The target was a putative ATP-dependent zinc protease domain-containing protein from Candidatus Berkelbacteria.

Target sequence, possibly a single domain: MKKKKKIIGVIEKIVIAGCNGKKKKVLARIDTGAALTSIDETIARKIGYLETIKEFEKRLSICEKKILKMNRAERENCFSNTPGLKKYIKINSAHGFSFRPIVNISLNINNMDIESEATIIDRSHLKYPVIIGRKDLSGFLVNIISEKI

Starting nanobody, numbered sequentially along the chain: DVQLVESGGGLVQPGGSLRLSCAASGRTFSRYRMGWFRQAPGKEREFVVAINRIGGTYDAVSLEGRFTISRDNAKNTVYLQINSLRPEDTAVYYCASGSSLFIVGGLKPSQYNYWGQGTLVTVSS

Computed backbone of the complex, before any changes:
Amino acid sequence: MKKKKKIIGVIEKIVIAGCNGKKKKVLARIDTGAALTSIDETIARKIGYLETIKEFEKRLSICEKKILKMNRAERENCFSNTPGLKKYIKINSAHGFSFRPIVNISLNINNMDIESEATIIDRSHLKYPVIIGRKDLSGFLVNIISEKI
Amino acid sequence: DVQLVESGGGLVQPGGSLRLSCAASGRTFSRYRMGWFRQAPGKEREFVVAINRIGGTYDAVSLEGRFTISRDNAKNTVYLQINSLRPEDTAVYYCASGSSLFIVGGLKPSQYNYWGQGTLVTVSS
């Protein structure tokens, strides 16, 4: 039997939670061009990842001068024992290299509960603090004309 | 928007010292990496030194520690202390502000979104 997918718009009001159990209602952009969900640093702090962010940044700062010359195992050692960190990714972009922490999250989108992972980034200059990526969209069809309030 | 205004440039003798200031406008100043770059006549803009938001610094090895960056988040100001000045330090010095979290190195101009107009430092006897 084929499951009927729920229809969502390109902007959705969602509920997000992290390790502290606090739920936050936020507006999110539904982004089929992104593989992973991304959340603004401020949202991540509110849902329990303040210490994760601080420790990740401290470790990156300690390794910074050498990290581009490190192999993969050496780079993973830079971030070992970081509390709340699931993993990280290295981003090579037009703006150079960056490293993004990845943390566990819980999402509710249109009454569907999803356990997922999200990168933590700076979206403070952008309209929506959260981007929902393709890995969290498998239960949905996206209506490109619809925007939810 | 962030606006950056450098000051403190001028004519100095070899072996002297100079402190440059960069005043930033914008309430998110404390969230970003700041950097100093320089451009000598006929040359590409080159990295001098950077400071991340937690105070960690990164400098160009070729400058032998003569350039020190600091920040005062309460005043929205970044400083560049230049010691033991040499004629080859003659350049326009630019303050720059990054916009991405967790960037590495800060060596490339493309990693910085906001730039000042620059201040000229001339080292001559």
């Amino acid at each position: 039997m084929k499951k009927k997918k729920k229809i969502i718009g390109v902007i959705e009001k969602i509920v997000i939670a992290g390790c502290n159990g606090k739920k936050k209602k936020v507006l999110a952009r539904i982004d089929t061009g992104a593989a992973l969900t991304s959340i603004d640093e401020t949202i991540a702090r509110k849902i329990g990842y303040l210490e994760t962010i601080k420790e990740f940044e401290k470790r990156l700062s300690i390794c910074e001068k050498k990290i581009l010359k490190m192999n993969r195992a050496e780079r993973e050692n830079c971030f070992s024992n970081t509390p709340g960190l699931k993993k990280y990714i290295k981003i090579n972009s037009a703006h150079g290299f960056s490293f993004r922490p990845i943390v566990n999250i819980s999402l509710n989108i249109n009454n569907m509960d999803i356990e997922s992972e999200a990168t933590i980034i700076d979206r403070s200059h952008l309209k929506y603090p959260v981007i929902i990526g393709r890995k969290d969209l498998s239960g949905f069809l996206v209506n490109i004309i619809s925007e939810k309030i | 928007d962030v606006q950056l205004v450098e000051s403190g440039g001028g004519l100095v003798q070899p072996g002297g010292s100079l402190r440059l200031s960069c005043a930033a406008s914008g309430r998110t100043f404390s969230r970003y990496r700041m950097g100093w770059f320089r451009q000598a006549p006929g040359k590409e803009r080159e990295f001098v030194v950077a400071i991340n938001r937690i105070g960690g610094t990164y400098d160009a090895v070729s400058l032998e520690g003569r350039f020190t960056i600091s920040r005062d988040n309460a005043k929205n100001t970044v400083y560049l202390q230049i010691n033991s000045l040499r004629p080859e330090d003659t350049a326009v010095y630019y303050c720059a502000s990054g916009s991405s979290l967790f960037i590495v190195g800060g060596l490339k101009p493309s990693q910085y979104n906001y730039w000042g107009q620059g201040t000229l430092v001339t080292v001559s006897s």

Every structure and every effect on binding described here was predicted by computer rather than measured.

## Mutant 1: Y58F

We begin in the nanobody's CDR2 with Y58F, which was predicted to be neutral. Tyrosine had rested against K65 on a target helix, and phenylalanine did the same, suggesting that the hydroxyl added little. The starting design remained the parent.

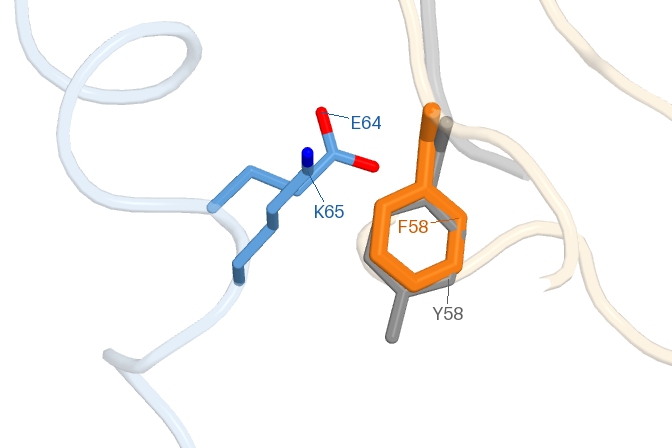
Y58F beside target E64 and K65, with the old side chain gray, the new one orange and target residues blue. In every panel, a dashed line is a polar contact in that particular model; some don't hold up in repeat predictions, and the text doesn't count them.

## Mutant 2: N52H

With N52H, also in CDR2, predicted affinity fell. Asparagine had hydrogen-bonded to S61 on the same target helix, whereas the mutant could not be placed reliably on the target. Histidine can form hydrogen bonds too, but its ring may have been too bulky here.

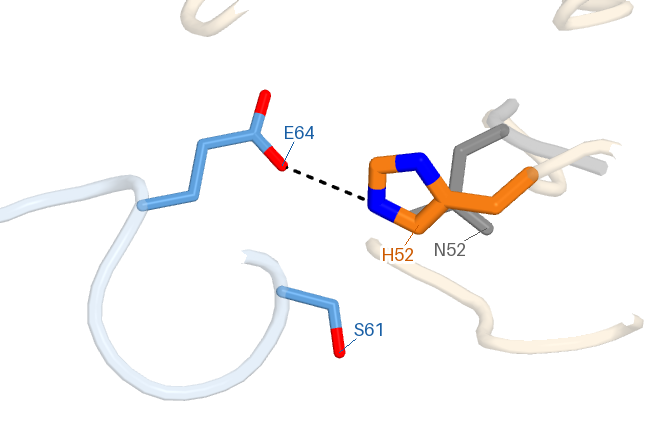
N52H near target S61 and E64.

## Mutant 3: F102S

F102S, in CDR3, gave a poorer predicted binder. The phenylalanine had nestled among target F56, E57, L60 and P101, while its backbone hydrogen-bonded to that of target F99. With serine, no convincing complex emerged, plausibly because such a small, polar side chain left a largely hydrophobic site unfilled.

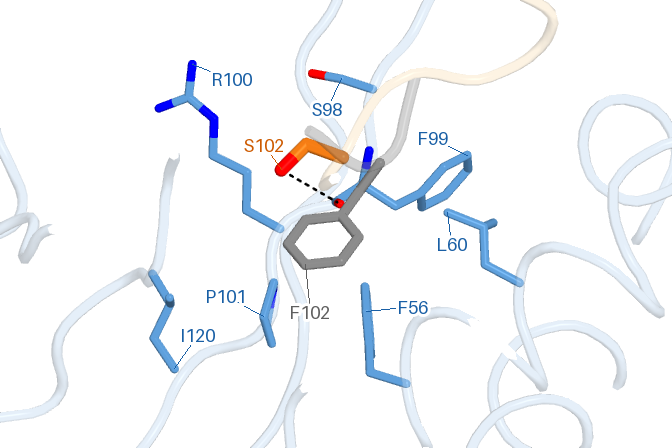
F102S with target residues including F56, L60, F99 and P101.

## Mutant 4: R31V and I54T

Together, R31V in CDR1 and I54T in CDR2 were expected to hurt. The arginine had formed salt bridges with target E41 and D122 and a hydrogen bond to S124, and the isoleucine had leaned on target E57 and K58. The mutant's binding geometry was uncertain, and we cannot divide the blame between lost charge and lost packing.

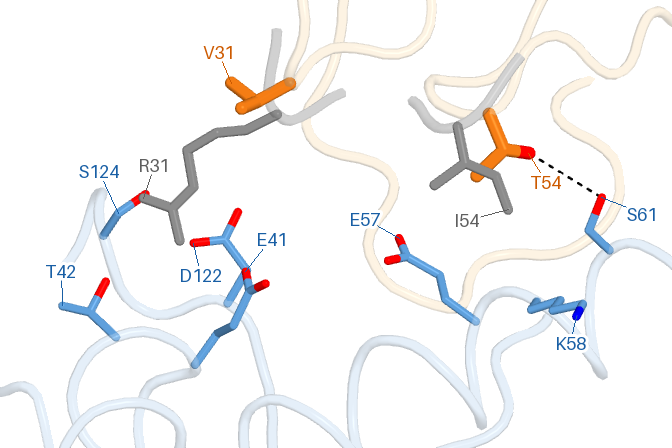
R31V and I54T with target residues including E41, E57, K58 and D122.

## Mutant 5: N52L

N52L was predicted to be strongly deleterious, and its complex could not be modelled with confidence. Leucine is close to asparagine in size, but its side chain cannot hydrogen-bond to target S61. Taken with histidine, this suggested that the position needed to be both compact and polar.

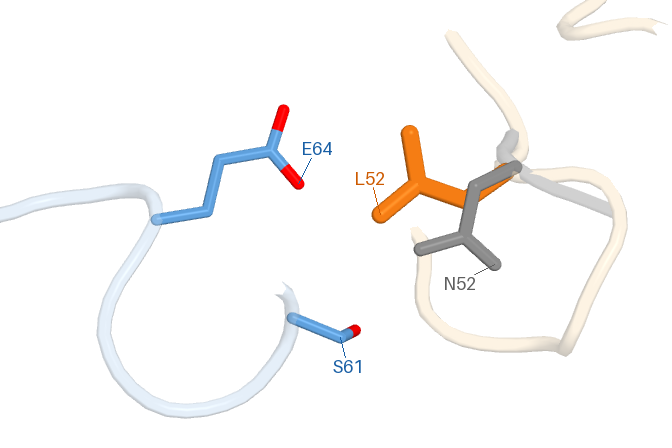
N52L laid onto the parent's pose, near target S61 and E64.

## Mutant 6: F102M

Back in CDR3, F102M lowered predicted affinity. Methionine is hydrophobic, yet it too yielded no dependable binding mode. The site around target F56 and P101 apparently wanted something more specific, perhaps the flat, rigid face of a ring.

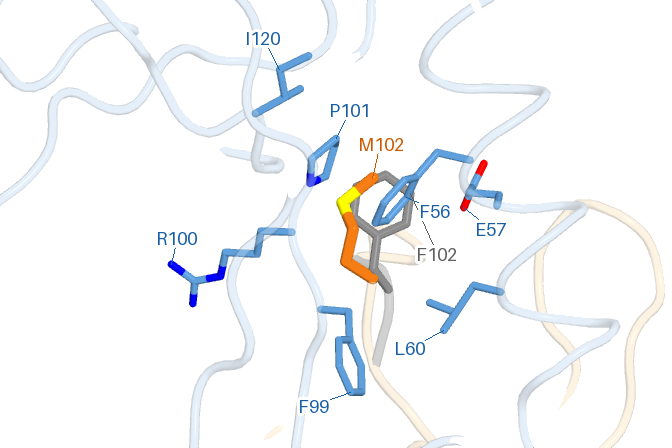
F102M among target residues including F56, E57, L60 and P101.

## Mutant 7: K108N

K108N, further along CDR3, was expected to help. Lysine had made no lasting contact, but asparagine lay against H95 in a target loop and hydrogen-bonded to its backbone. Binder V104 also gained packing against target F97. The short amide probably suited that nearby backbone better than a long, mobile lysine, and this mutant became the parent.

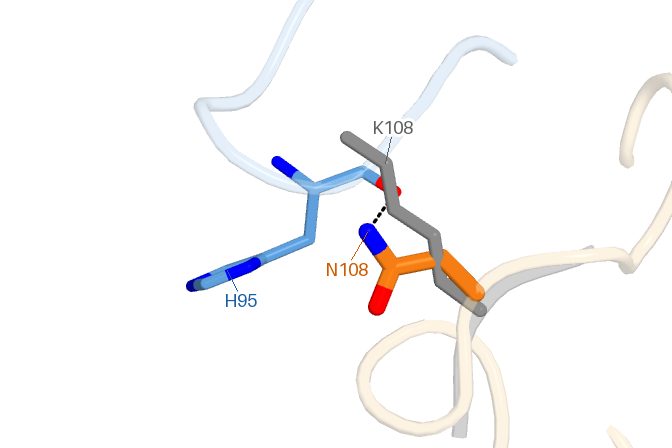
K108N beside target H95.

## Mutant 8: G56V

The CDR2 mutation G56V made a poorer predicted binder. Glycine had only grazed target S61, while valine pressed against it. Binder Y58 gained a hydrogen bond to target E64, but binder F102 lost contact with target L60. The added bulk may have nudged the nanobody out of position or strained its loop.

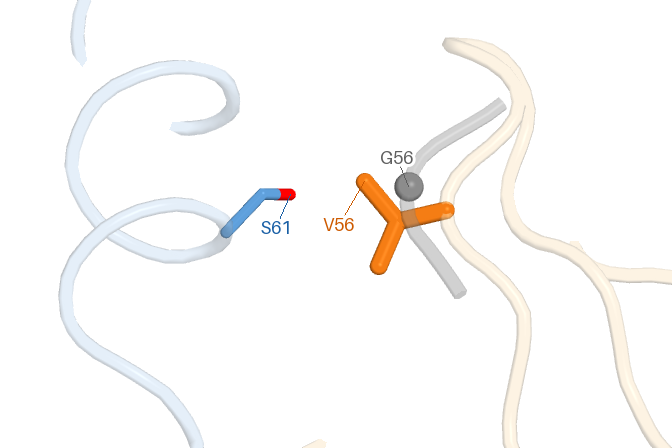
G56V next to target S61.

## Mutant 9: Y58R and G105I

Predicted affinity dropped when Y58R in CDR2 was combined with G105I in CDR3. Tyrosine had covered target E64 and K65, but arginine touched only the like-charged K65. Isoleucine kept glycine's backbone hydrogen bond to target E64 and added packing there. Further away, binder Y32 and L101 both lost hold of target D122. Either mutation could have been responsible.

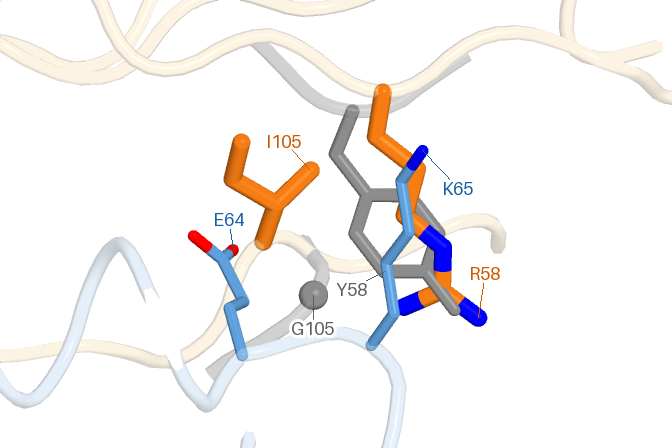
Y58R and G105I with target E64 and K65.

## Mutant 10: Y58F and S99R

Pairing Y58F with S99R in CDR3 produced a better predicted binder. Phenylalanine preserved tyrosine's packing on target E64 and K65. Serine had made no stable contact, and arginine just brushed target D122. Since Y58F alone had been neutral in the starting design, arginine was the likelier contributor, perhaps through attraction to that acidic residue. Both mutations were carried forward.

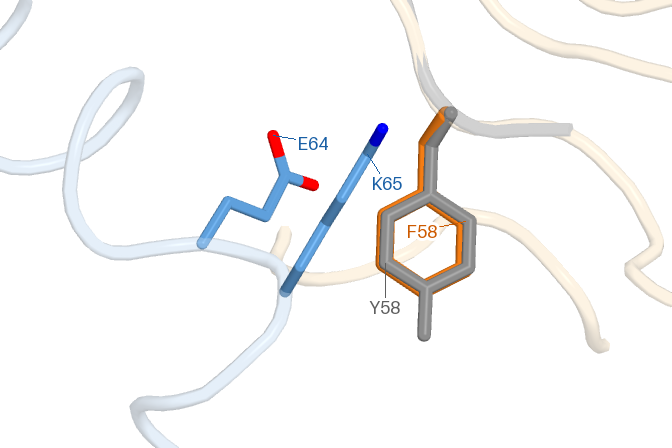
Y58F against target E64 and K65.

## Mutant 11: R33S

R33S in CDR1 was expected to hurt badly. Arginine had formed a salt bridge with target E64, and serine, short and uncharged, made no persistent contact. Binder R31 also ended up near the like-charged target R45. Losing the charge pair with the helix was the simplest explanation.

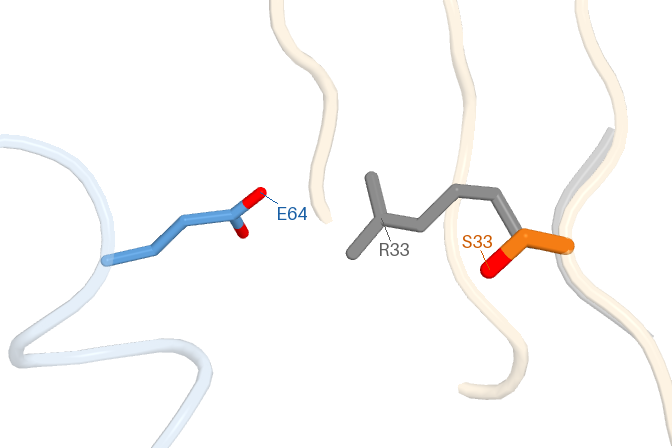
R33S near target E64.

## Mutant 12: I54L

I54L in CDR2 was predicted to be deleterious. Both isomers lay against target E57 and K58, so the local contacts did not explain it. Binder F102 gained target I120, but in CDR1, R31 lost a salt bridge to target D40 and Y32 let go of target D122. The different branching may have shifted how the nanobody sat.

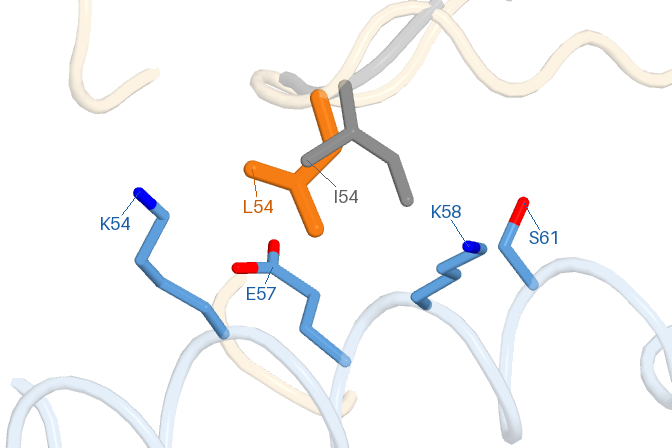
I54L with target K54, E57, K58 and S61.

## Mutant 13: Y32V and F102L

With Y32V in CDR1 and F102L in CDR3, predicted affinity fell sharply. Tyrosine had hydrogen-bonded to target D122 and S124, and phenylalanine had sat against target F56, E57 and P101. With both rings gone, the model found no trustworthy arrangement, and this mutant alone could not tell us which loss mattered.

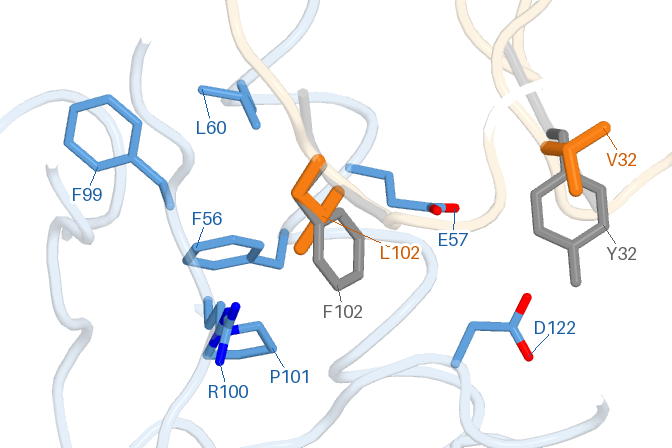
Y32V and F102L with target residues including F56, P101 and D122.

## Mutant 14: F102L

On its own, F102L was also a much poorer predicted binder, again with an unresolved binding mode. It was therefore enough to account for the previous result, leaving the effect of Y32V unknown. Serine, methionine and leucine had all fallen short here, pointing to a need for the aromatic ring's size and shape beside target F56.

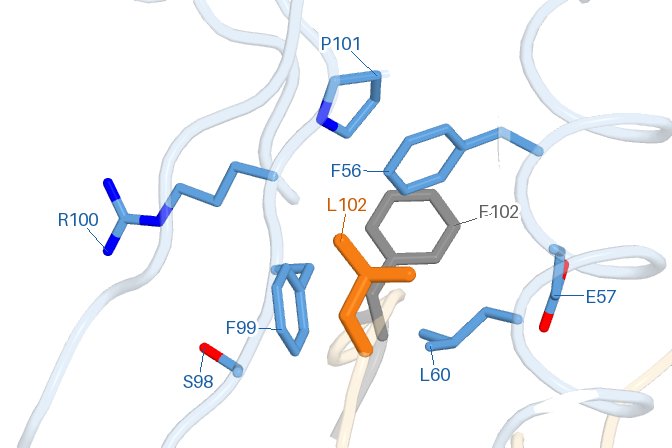
F102L among target residues including F56, L60, F99 and P101.

## Mutant 15: L101M and S110R

The CDR3 pair L101M and S110R was expected to hurt. Methionine kept leucine's contacts with target E41, I121 and D122, and arginine packed against target H95, which serine had scarcely reached. Yet binder R31 lost its salt bridge to target D40, and binder Y32 its hydrogen bond to target S124. Those losses may have outweighed the extra packing, though neither mutation was tested alone.

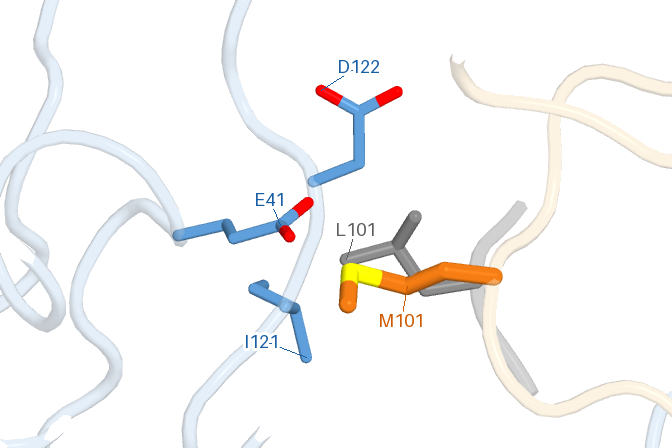
L101M against target E41, I121 and D122.

## Mutant 16: L107Q

Predicted affinity rose with L107Q in CDR3. Neither leucine nor glutamine held a steady contact with the target. Elsewhere, binder F102 gained packing with target I120, and binder V104 with target L60. Meanwhile, binder R31 lost its salt bridges to target D40, E41 and D122 and approached the positive R45. These mixed changes offered no clear explanation, although CDR3 may have settled more snugly. This mutant became the parent.

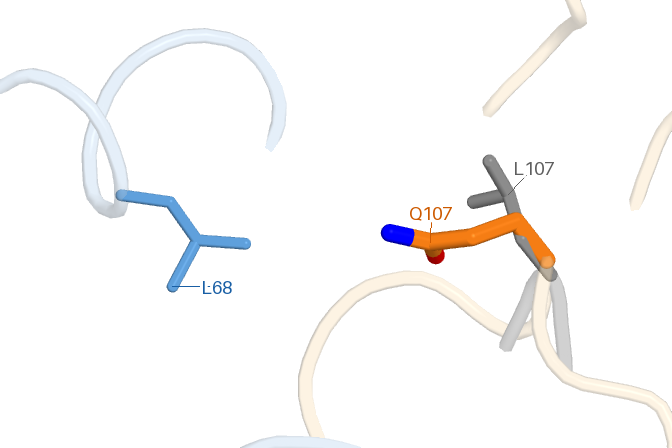
L107Q near target L68.

## Mutant 17: Y32S and L101G

Y32S in CDR1 with L101G in CDR3 was predicted to be highly deleterious. In this parent, the tyrosine had no stable target contact, and neither did serine. Leucine had packed against target E41 and D122, whereas glycine only skimmed target S98, F99 and I121. Binder Q111 gained a hydrogen bond to the backbone of target H95, but the newly acquired packing of binder F102 and V104 disappeared. Removing leucine plausibly loosened CDR3, though Y32S may have contributed.

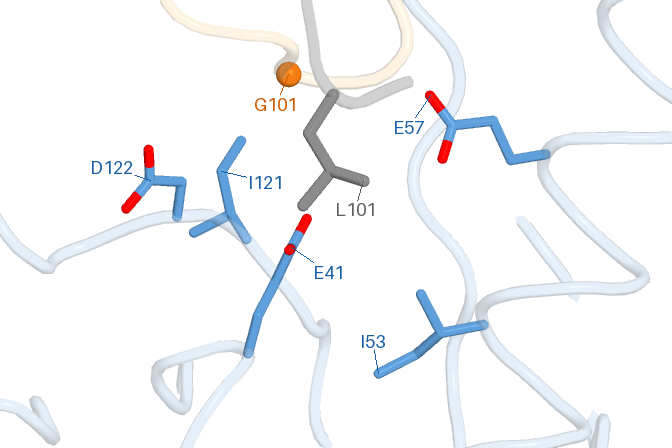
L101G with target residues including E41, I121 and D122.

## Mutant 18: R33S

Tried again on the newer parent, R33S sent predicted affinity steeply down. The salt bridge to target E64 vanished, and binder R99 and F102 lost packing with target H125 and I120, respectively. Binder R31 recovered salt bridges to target D40 and D122, but these apparently could not compensate.

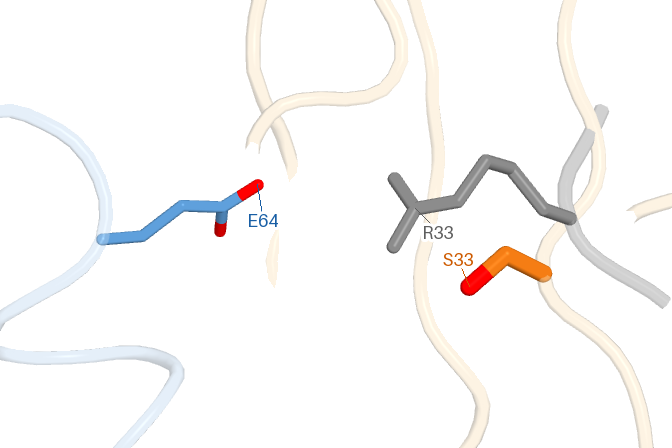
R33S beside target E64.

## What the predictions favored

The best design was mutant 16, carrying Y58F, S99R, L107Q and K108N. It was a far better predicted binder than the starting nanobody, with a confidently modelled interface.

Its sequence: DVQLVESGGGLVQPGGSLRLSCAASGRTFSRYRMGWFRQAPGKEREFVVAINRIGGTFDAVSLEGRFTISRDNAKNTVYLQINSLRPEDTAVYYCASGRSLFIVGGQNPSQYNYWGQGTLVTVSS

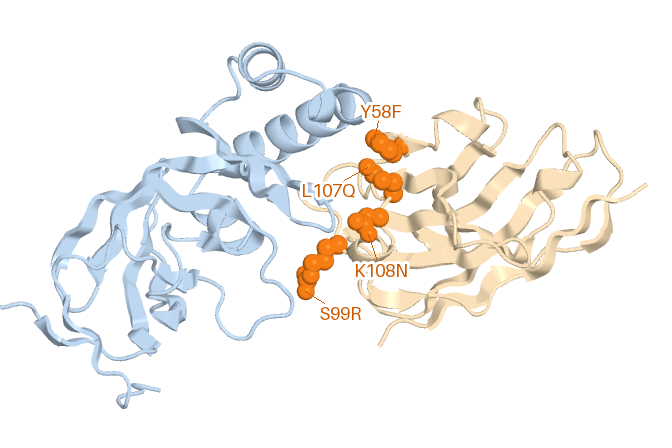
The final complex, with the target pale blue, the binder pale orange and the mutated side chains as orange spheres.

At the center, the predictions favored phenylalanine at binder position 102, against target F56, E57, P101 and I120. It was flanked by hydrophobic L101 and V104, the latter reaching target L60, I67, L68 and F99. The backbones of binder F102 and V104 paired with the target strand at F99 and F97.

Along the target's helices, the predictions favored arginine at binder position 33 for E64, a compact, polar asparagine at 52 for S61, isoleucine at 54, glycine at 56 and either aromatic ring tested at 58. Binder R53 bridged target E41 and E57, but was never varied.

Toward the target's loops, the favored design offered asparagine at binder position 108 for H95 and arginine at 99, which in the final model formed a salt bridge with D122 and a hydrogen bond to H125. Glutamine was preferred to leucine at binder position 107, without a steady contact of its own.

The predictions argued most strongly against losing the ring at binder position 102, the charge at 33 or the amide at 52. They also cautioned against adding bulk simply to touch more of the target, since the new local packing at binder positions 56, 105 and 110 came each time with contacts lost elsewhere.